Substitutions in a 92-residue minibinder against a CHC2 zinc finger

The target is the CHC2 zinc finger from Nitrosomonadaceae, possibly one domain of a longer protein: MNATMRLLQDIKAYLSPRDFYRIELPTMASPRGDDWVNGGLCPFHADRHPGSYYVNLKTGAFCCFSCDANGGDIVSFLQLRDGLSFREALRKLADEWGV

The starting minibinder: GELAEIIRKVLRNRLKRWLAESDPEARRDIIRRVAELFEDLREDARDDPDIGLREIAEQGYRLARAAAGRGDLTPEEAGELGRLIERLARVQ

In silico complex, binder last:
């Protein structure tokens, strides 16, 4: 396994998607589960009605059924939301989340 | 370079977590993950022209692997690891 993929695995071991999304999705209600939940208003389009955007609190995956924004983990989320490269997203997680 | 700096930050964060962690199993898990990261860095650095990176990766791998095998990191080893991690800031 190369060091970049090892970095990804290591960061994920120390930062739960639940904690990450609780902070990064301010319109998400306090979820009572650890799998797919309603993520509140979609951050990827001008969403006015919660109901189409979902996040997985175990894996970090996300999907919007309205605008088709999707990804497999919180790194993909940062890349899409913030326009970051893979390494820029890793740096952001290391700096801002101490992970 | 950029990758070395990211690795430095992550490893520094792991050492900080280890120093603050009281659960023996969690401490052992942190050491194991640090050893895995150095192992992969050592393999990636094998052909890297930066001799400093190769030396840091080799020393970090040897230290972390030994600590992971014991499941423990002595205060002297923690100090040595910290100094080694910060040397990544000078890697070009």
């Amino acid at each position: 396994m190369n060091a970049t993929m090892r970095l990804l695995q290591d960061i994920k071991a120390y930062l739960s998607p639940r904690d990450f999304y609780r902070i990064e999705l301010p319109t998400m209600a306090s979820p009572r589960g650890d799998d797919w939940v309603n993520g509140g208003l979609c951050p990827f389009h001008a969403d006015r009605h919660p109901g189409s955007y979902y996040v997985n609190l175990k894996t970090g995956a996300f999907c919007c059924f309205s605008c088709d924004a999707n990804g497999g983990d919180i790194v993909s989320f940062l890349q899409l939301r913030d326009g970051l490269s893979f390494r820029e997203a890793l740096r952001k997680l290391a700096d801002e989340w101490g992970v | 370079g950029e990758l070395a700096e990211i690795i430095r930050k992550v490893l520094r964060n792991r050492l900080k977590r280890w120093l603050a962690e009281s659960d023996p199993e969690a401490r052992r898990d942190i050491i194991r993950r640090v050893a895995e990261l150095f192992e992969d860095l050592r393999e990636d650095a094998r052909d890297d022209p930066d001799i400093g990176l190769r030396e840091i990766a080799e020393q970090g791998y040897r230290l972390a692997r030994a600590a992971a095998g014991r499941g423990d990191l002595t205060p002297e080893e923690a100090g040595e690891l910290g100094r080694l991690i910060e040397r990544l800031a000078r890697v070009q």

Every structure and every outcome described here is a model's prediction; none has been measured in an experiment.

1. The first mutant carries E2H+K9H+D44R, made on the starting design. In that design, binder E2 and K9 lie on helix 1: E2 packs against target R87, while K9 forms a salt bridge with target D95 and sits near the like-charged R91. Binder D44, on helix 2, packs on target N2 and hydrogen-bonds to the backbone of A3. Swapping in E2H+K9H+D44R is predicted to leave the minibinder a far weaker binder of the target, so the starting design remains the best design so far. The model finds no reliable placement for the mutant, and its new contacts cannot be read. One possible factor is that histidine, mostly neutral, pairs less well with D95 than lysine does, but the three substitutions are not separated.

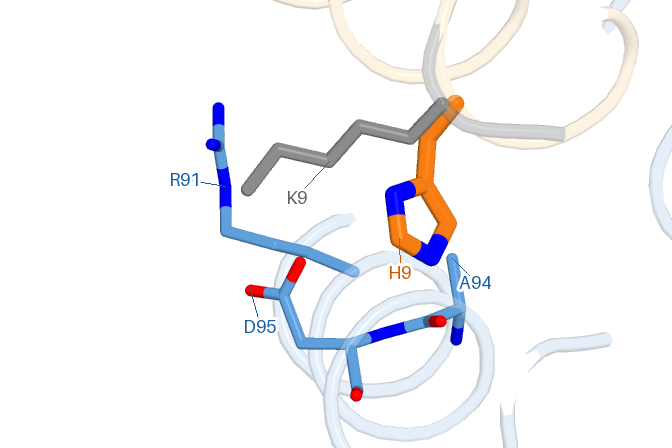
Close-up of K9H laid onto the earlier design's pose, with the old side chain in gray, the new one in orange and target residues R91, A94 and D95 in blue. Only one of the repeated predictions is pictured each time, with dashes for its possible hydrogen bonds; the description keeps to bonds found in a majority of the models.

2. The second mutant combines L3K+E5V+V10I, all on helix 1. Binder L3 packs on target R87, E5 makes only slight contact with R91, and V10 packs on L7 and I11. In the L3K+E5V+V10I variant, the interaction with the target is predicted to be greatly weakened, and the best design so far is unchanged. No trustworthy pose emerges from which to read new contacts. L3K brings a positive charge towards R87, and E5V removes a negative one near R91, so poorer charge matching is a plausible cause; the effect of V10I cannot be told apart.

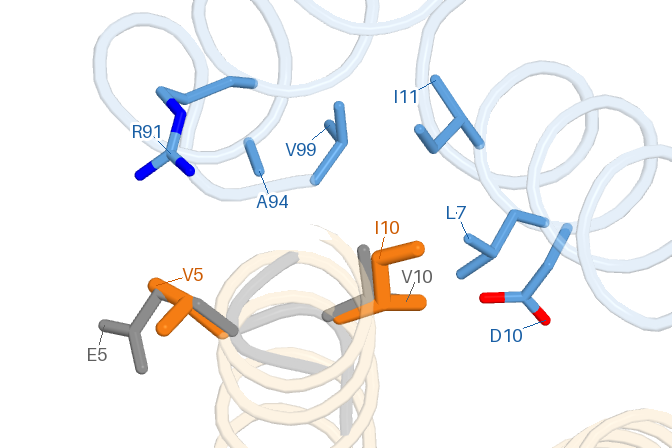
Close-up of V10I and E5V laid onto the earlier design's pose, with target residues L7, D10, I11, R91, A94 and V99.

3. The third mutant is D40M+L41F+D44M, on helix 2. Binder D40 packs on target M1, N2, A3 and R6 and forms a salt bridge with R6. L41 only grazes A3, and D44 packs on N2 and hydrogen-bonds to the backbone of A3. Note re D40M+L41F+D44M: predicted to weaken affinity for the target severely. The best design so far stands. The mutant's placement is too uncertain to show what the new side chains touch. Methionine cannot replace the charge that D40 offers R6, which may account for part of the loss, though the three changes arrive together.

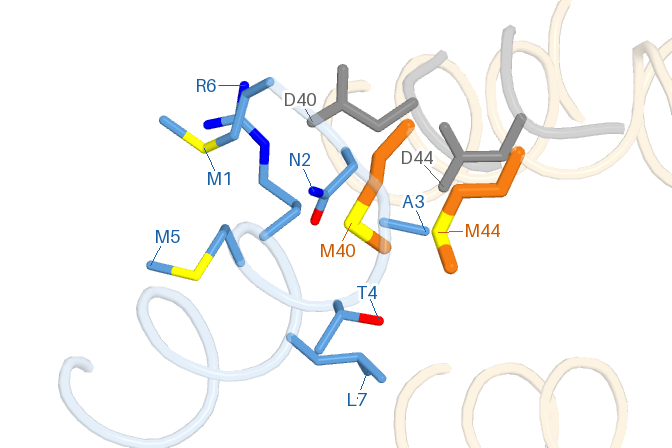
Close-up of D40M and D44M laid onto the earlier design's pose, with target residues M1, N2, A3, T4, M5, R6 and L7.

4. The fourth mutant has one substitution, E43L. Binder E43 sits on helix 2 and has no steady contact with the target. Entry for E43L: relative to the best design so far, binding is predicted to deteriorate by a large margin, and the substitution is not kept. The model offers no dependable pose. The contacts do not explain this result, since the original glutamate makes none that last.

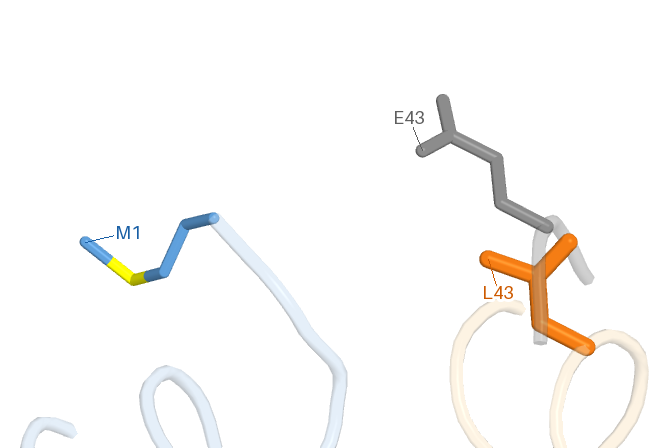
Close-up of E43L, with target residue M1.

5. The fifth mutant is I30Y. Binder I30, on helix 2, packs its aliphatic side chain against target Y14. If we introduce I30Y, what we expect to see is much looser binding, and isoleucine stays in the best design so far. Contacts for the new tyrosine cannot be assigned with confidence. Tyrosine is larger than isoleucine and carries a polar hydroxyl, so it may not fit the space beside Y14.

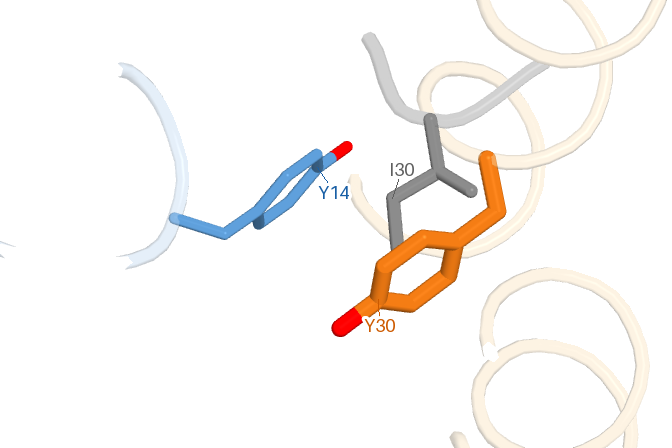
Close-up of I30Y, with target residue Y14.

6. The sixth mutant is R14L. Binder R14, on helix 1, does several jobs: it forms a salt bridge with target D10, packs on Y14 and V99, and hydrogen-bonds to the backbone of V99. For R14L, predicted binding deteriorates sharply versus the best design so far, which keeps its arginine. The modelled complex is too unsure to reveal any replacement contacts. Leucine can pack but has no charge to pair with D10, a likely reason for the drop.

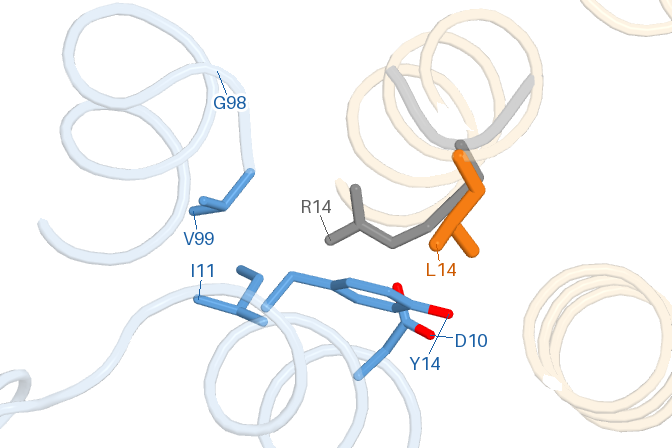
Close-up of R14L laid onto the earlier design's pose, with target residues D10, I11, Y14, G98 and V99.

7. The seventh mutant is D40R, a reversal of charge on helix 2. Binder D40 packs on target M1, N2, A3 and R6, with a salt bridge to R6. Swapping in D40R is predicted to leave the minibinder a far weaker binder of the target, and the best design so far does not change. Once more, no reliable contacts can be listed for the new residue. An arginine here would probably repel R6 rather than attract it.

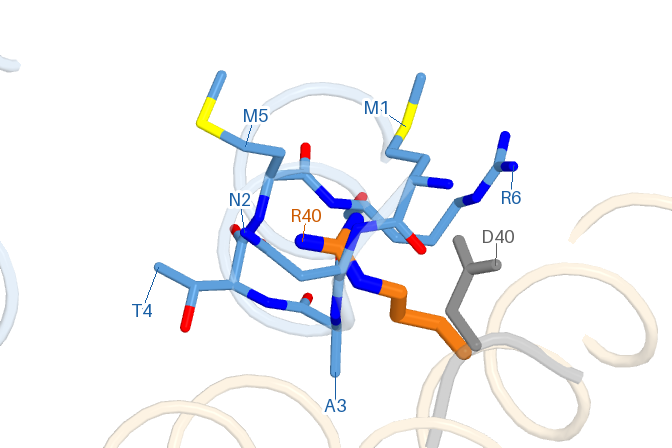
Close-up of D40R laid onto the earlier design's pose, with target residues M1, N2, A3, T4, M5 and R6.

8. The eighth mutant joins N13R+R14L+E36K. Binder N13, on helix 1, hydrogen-bonds to the backbone of target A94 and packs on G98. Its neighbor R14 pairs with D10, packs on Y14 and V99, and hydrogen-bonds to the backbone of V99. E36, on helix 2, packs on R6 and forms a salt bridge with it. In the N13R+R14L+E36K variant, the interaction with the target is predicted to be greatly weakened, and none of the three is carried forward. The model cannot settle where the mutant sits. R14L alone gives a similarly large predicted loss, so it may be enough to explain this one; what N13R and E36K add is unknown.

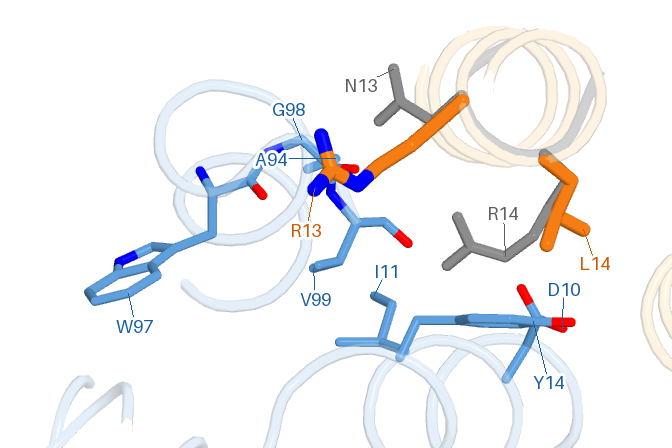
Close-up of N13R and R14L laid onto the earlier design's pose, with target residues D10, I11, Y14, A94, W97, G98 and V99.

9. The ninth mutant, R14W, places a large aromatic residue where binder R14 meets target D10, Y14 and V99. Note re R14W: predicted to weaken affinity for the target by a wide margin. Arginine is retained in the best design so far. The tryptophan's contacts are not resolved with any confidence. Like leucine, tryptophan lacks the positive charge that pairs with D10, and that shared lack is the simplest explanation.

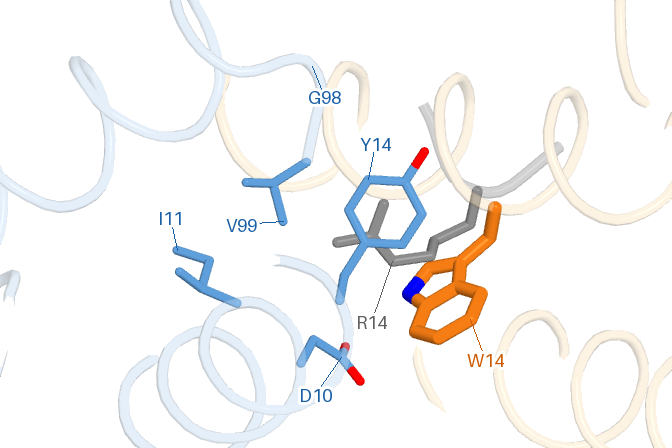
Close-up of R14W, with target residues D10, I11, Y14, G98 and V99.

10. The tenth mutant carries R17M+E36L+F38W. Binder R17, on helix 1, packs on target Y14 and hydrogen-bonds to the backbone of G98. On helix 2, E36 packs on R6 and forms a salt bridge with it, while F38 has no steady contact with the target. Entry for R17M+E36L+F38W: relative to the best design so far, binding is predicted to improve by a large margin, and this mutant becomes the new best design so far. M17 packs on Y14 and V99, L36 only brushes R6, and W38 still has no steady contact. Elsewhere, I6 now packs on L7, K9 packs on R91 and R33 gains a salt bridge with D10, while I7 loses its packing on L7, I30 on Y14 and L37 on R6. Greasy packing by M17 and the new R33 to D10 pairing may both help, but the gain cannot be assigned to any one substitution.

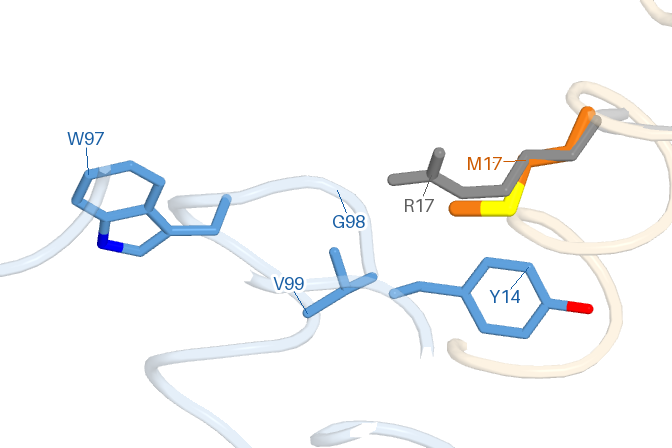
Close-up of R17M, with target residues Y14, W97, G98 and V99.

11. The eleventh mutant adds E2D+R33S+L37F to the new best design. There, binder E2 packs on target R87 and forms a salt bridge with R91. R33, on helix 2, pairs with D10, hydrogen-bonds to Y14 and packs on it, and L37 lightly touches L7 and D10. If we introduce E2D+R33S+L37F, what we expect to see is much looser binding, so the best design so far is kept. No firm contacts can be drawn for the three new residues. Serine is short and uncharged and cannot make the salt bridge of R33 with D10, a probable contributor among the three.

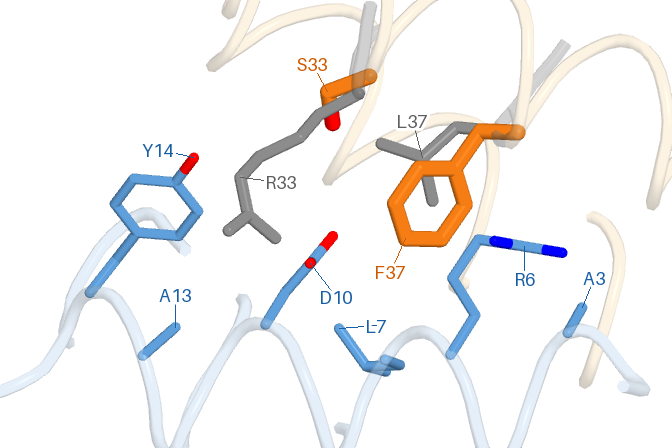
Close-up of L37F and R33S, with target residues A3, R6, L7, D10, A13 and Y14.

12. The twelfth mutant is D29E, which lengthens an acidic side chain on helix 2. Binder D29 makes only marginal contact with target Y14. For D29E, predicted binding improves plainly over the best design so far, and the mutant takes that place. E29 still no more than skims Y14. Elsewhere, L36 now packs on R6, while R33 gives up its hydrogen bond to Y14 but keeps its salt bridge with D10. The contacts at position 29 do not explain the gain; the firmer packing of L36 may be part of it.

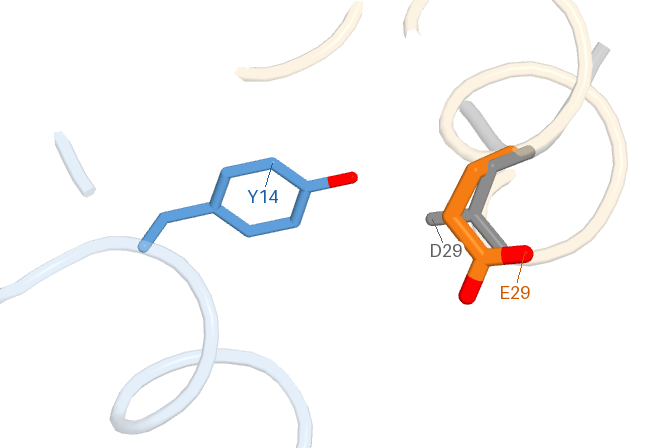
Close-up of D29E, with target residue Y14.

13. The thirteenth mutant is R42A. Binder R42, on helix 2, has no steady contact with the target. Swapping in R42A is predicted to leave the minibinder a far weaker binder of the target, and the best design so far retains R42. A42 also makes no steady contact, but the interface shifts around it: L3 packs on R87, and L37 packs on R6 and L7, while I6 loses L7, V10 loses I11, and R14 loses its hydrogen bond to the backbone of D10. Those losses on helix 1 may matter, though why a change at position 42 causes them is unclear.

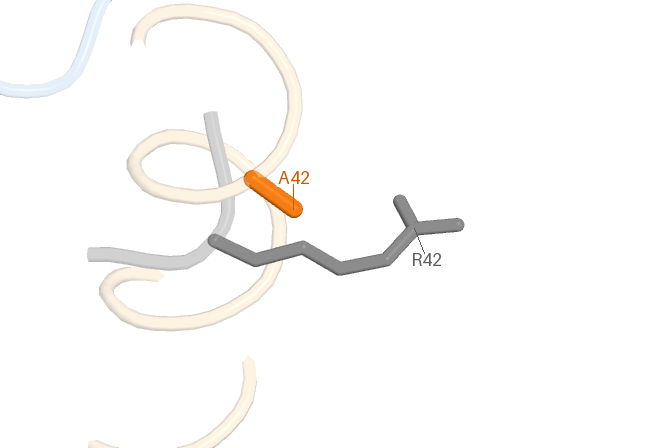
Close-up of R42A with the old binder laid onto the new pose, where no target residue is close enough to be drawn.

14. The fourteenth mutant is Q59R, on helix 3. Binder Q59 has no steady contact with the target. In the Q59R variant, the interaction with the target is predicted to be about preserved, and the substitution is not carried forward. R59 likewise stays out of steady contact, and the only gain is that V10 packs on V99. A position away from the interface would be expected to have little effect.

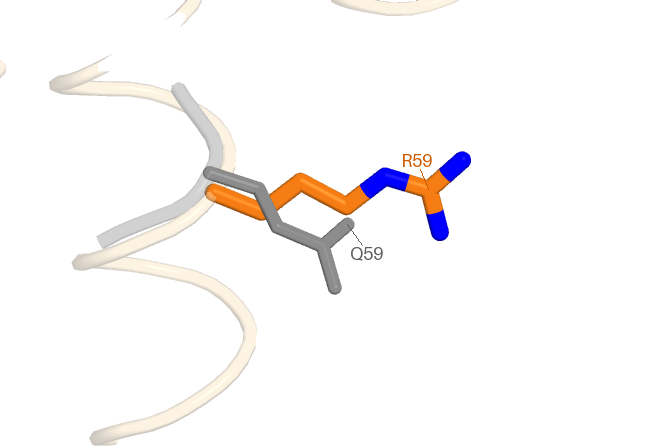
Close-up of Q59R, where no target residue is close enough to be drawn.

15. The fifteenth mutant is R33M. In the best design so far, binder R33 packs on target D10 and Y14 and forms a salt bridge with D10. Note re R33M: predicted to weaken affinity for the target severely, so R33 stays. The pose is not dependable enough to show what M33 touches. Methionine is long enough to pack but has no charge for D10, which probably underlies the loss.

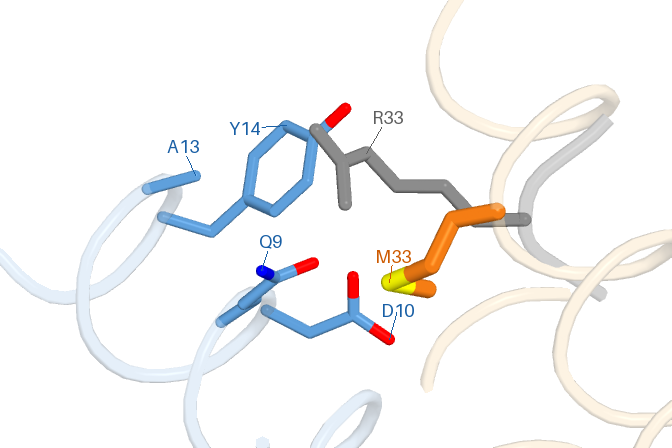
Close-up of R33M, with target residues Q9, D10, A13 and Y14.

16. The sixteenth mutant is R33T+L37V+D40Q, all on helix 2. Binder R33 pairs with target D10 and packs on D10 and Y14, L37 lightly touches L7 and D10, and D40 packs on A3 and R6 with a salt bridge to R6. Entry for R33T+L37V+D40Q: relative to the best design so far, binding is predicted to deteriorate by a large margin, and all three are dropped. The model does not commit to a placement. R33T and D40Q each remove a charge that pairs with the target, a reasonable explanation, although their shares are not known.

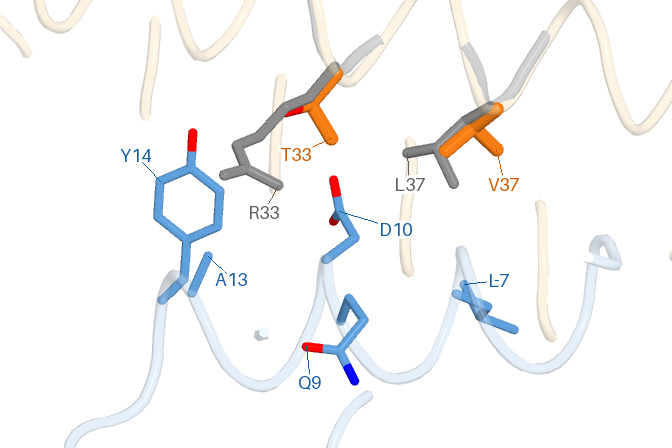
Close-up of R33T and L37V laid onto the earlier design's pose, with target residues L7, Q9, D10, A13 and Y14.

17. The seventeenth mutant is A26K. Binder A26, on helix 2, has no steady contact with the target. If we introduce A26K, what we expect to see is roughly steady binding, and the best design so far keeps its alanine. K26 makes no steady contact either, which fits the small effect.

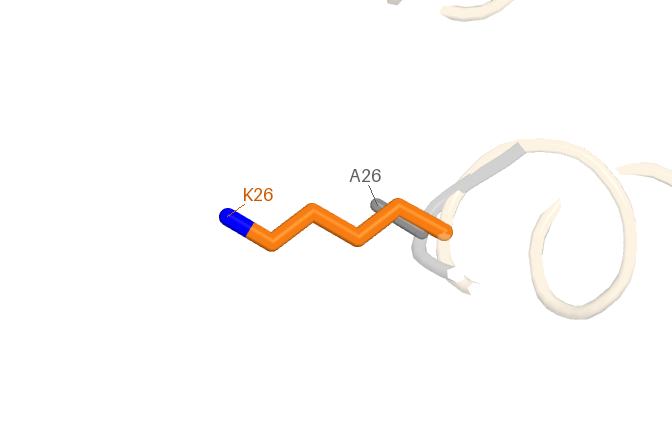
Close-up of A26K, where no target residue is close enough to be drawn.

The overall best is the D29E mutant from paragraph 12, which differs from the starting design by R17M+E36L+F38W+D29E and is predicted to bind far more strongly than it does: GELAEIIRKVLRNRLKMWLAESDPEARREIIRRVALLWEDLREDARDDPDIGLREIAEQGYRLARAAAGRGDLTPEEAGELGRLIERLARVQ

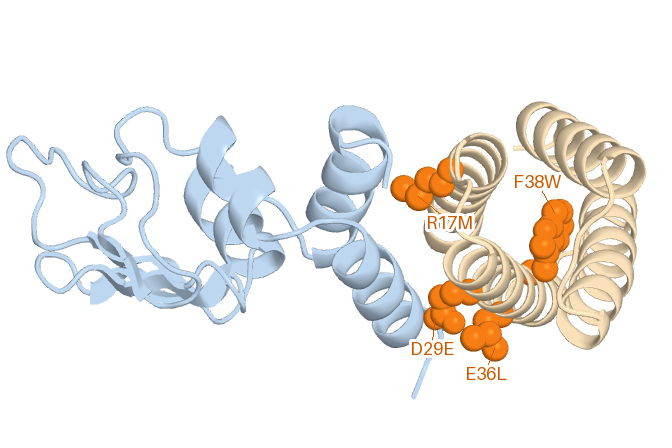
The whole final complex, with the target in pale blue, the binder in pale orange and the side chains that differ from the start shown as orange spheres.

What this target wants from a binder, as far as the predictions go, is charge matched to charge around a greasy center. The clearest need is for arginine at binder positions 14 and 33, both facing target D10. Leucine and tryptophan at 14 and methionine at 33 are each predicted to be far worse on their own, and serine and threonine at 33 fare no better in combinations. Packing without the positive charge does not appear to be enough.

Facing target R6, the predictions favor an acid at position 40. Arginine there is far worse alone, and methionine and glutamine appear only in losing combinations. Position 36 is more flexible: leucine replaces glutamate in the best design, though only alongside other changes, and lysine appears only in a losing combination. K9 opposite D95, and E2 and E5 near R91, follow the same logic of opposite charges, but their substitutions are tested only in groups.

The center favors aliphatic side chains: I6, I7 and V10 near L7 and I11, and I30 against Y14, where tyrosine is predicted to be far worse. Methionine at 17 suits Y14 and V99 in the best design, though its own share of the gain is unknown.

Contact alone does not predict everything. E43L and R42A are expected to be costly although neither original residue touches the target steadily, and D29E helps for reasons the contacts leave open. Q59R and A26K, by contrast, change little. The predictions therefore favor keeping the charged pairs, avoiding like charges beside R6, and treating positions 42 and 43 with care even though they lie outside the direct interface.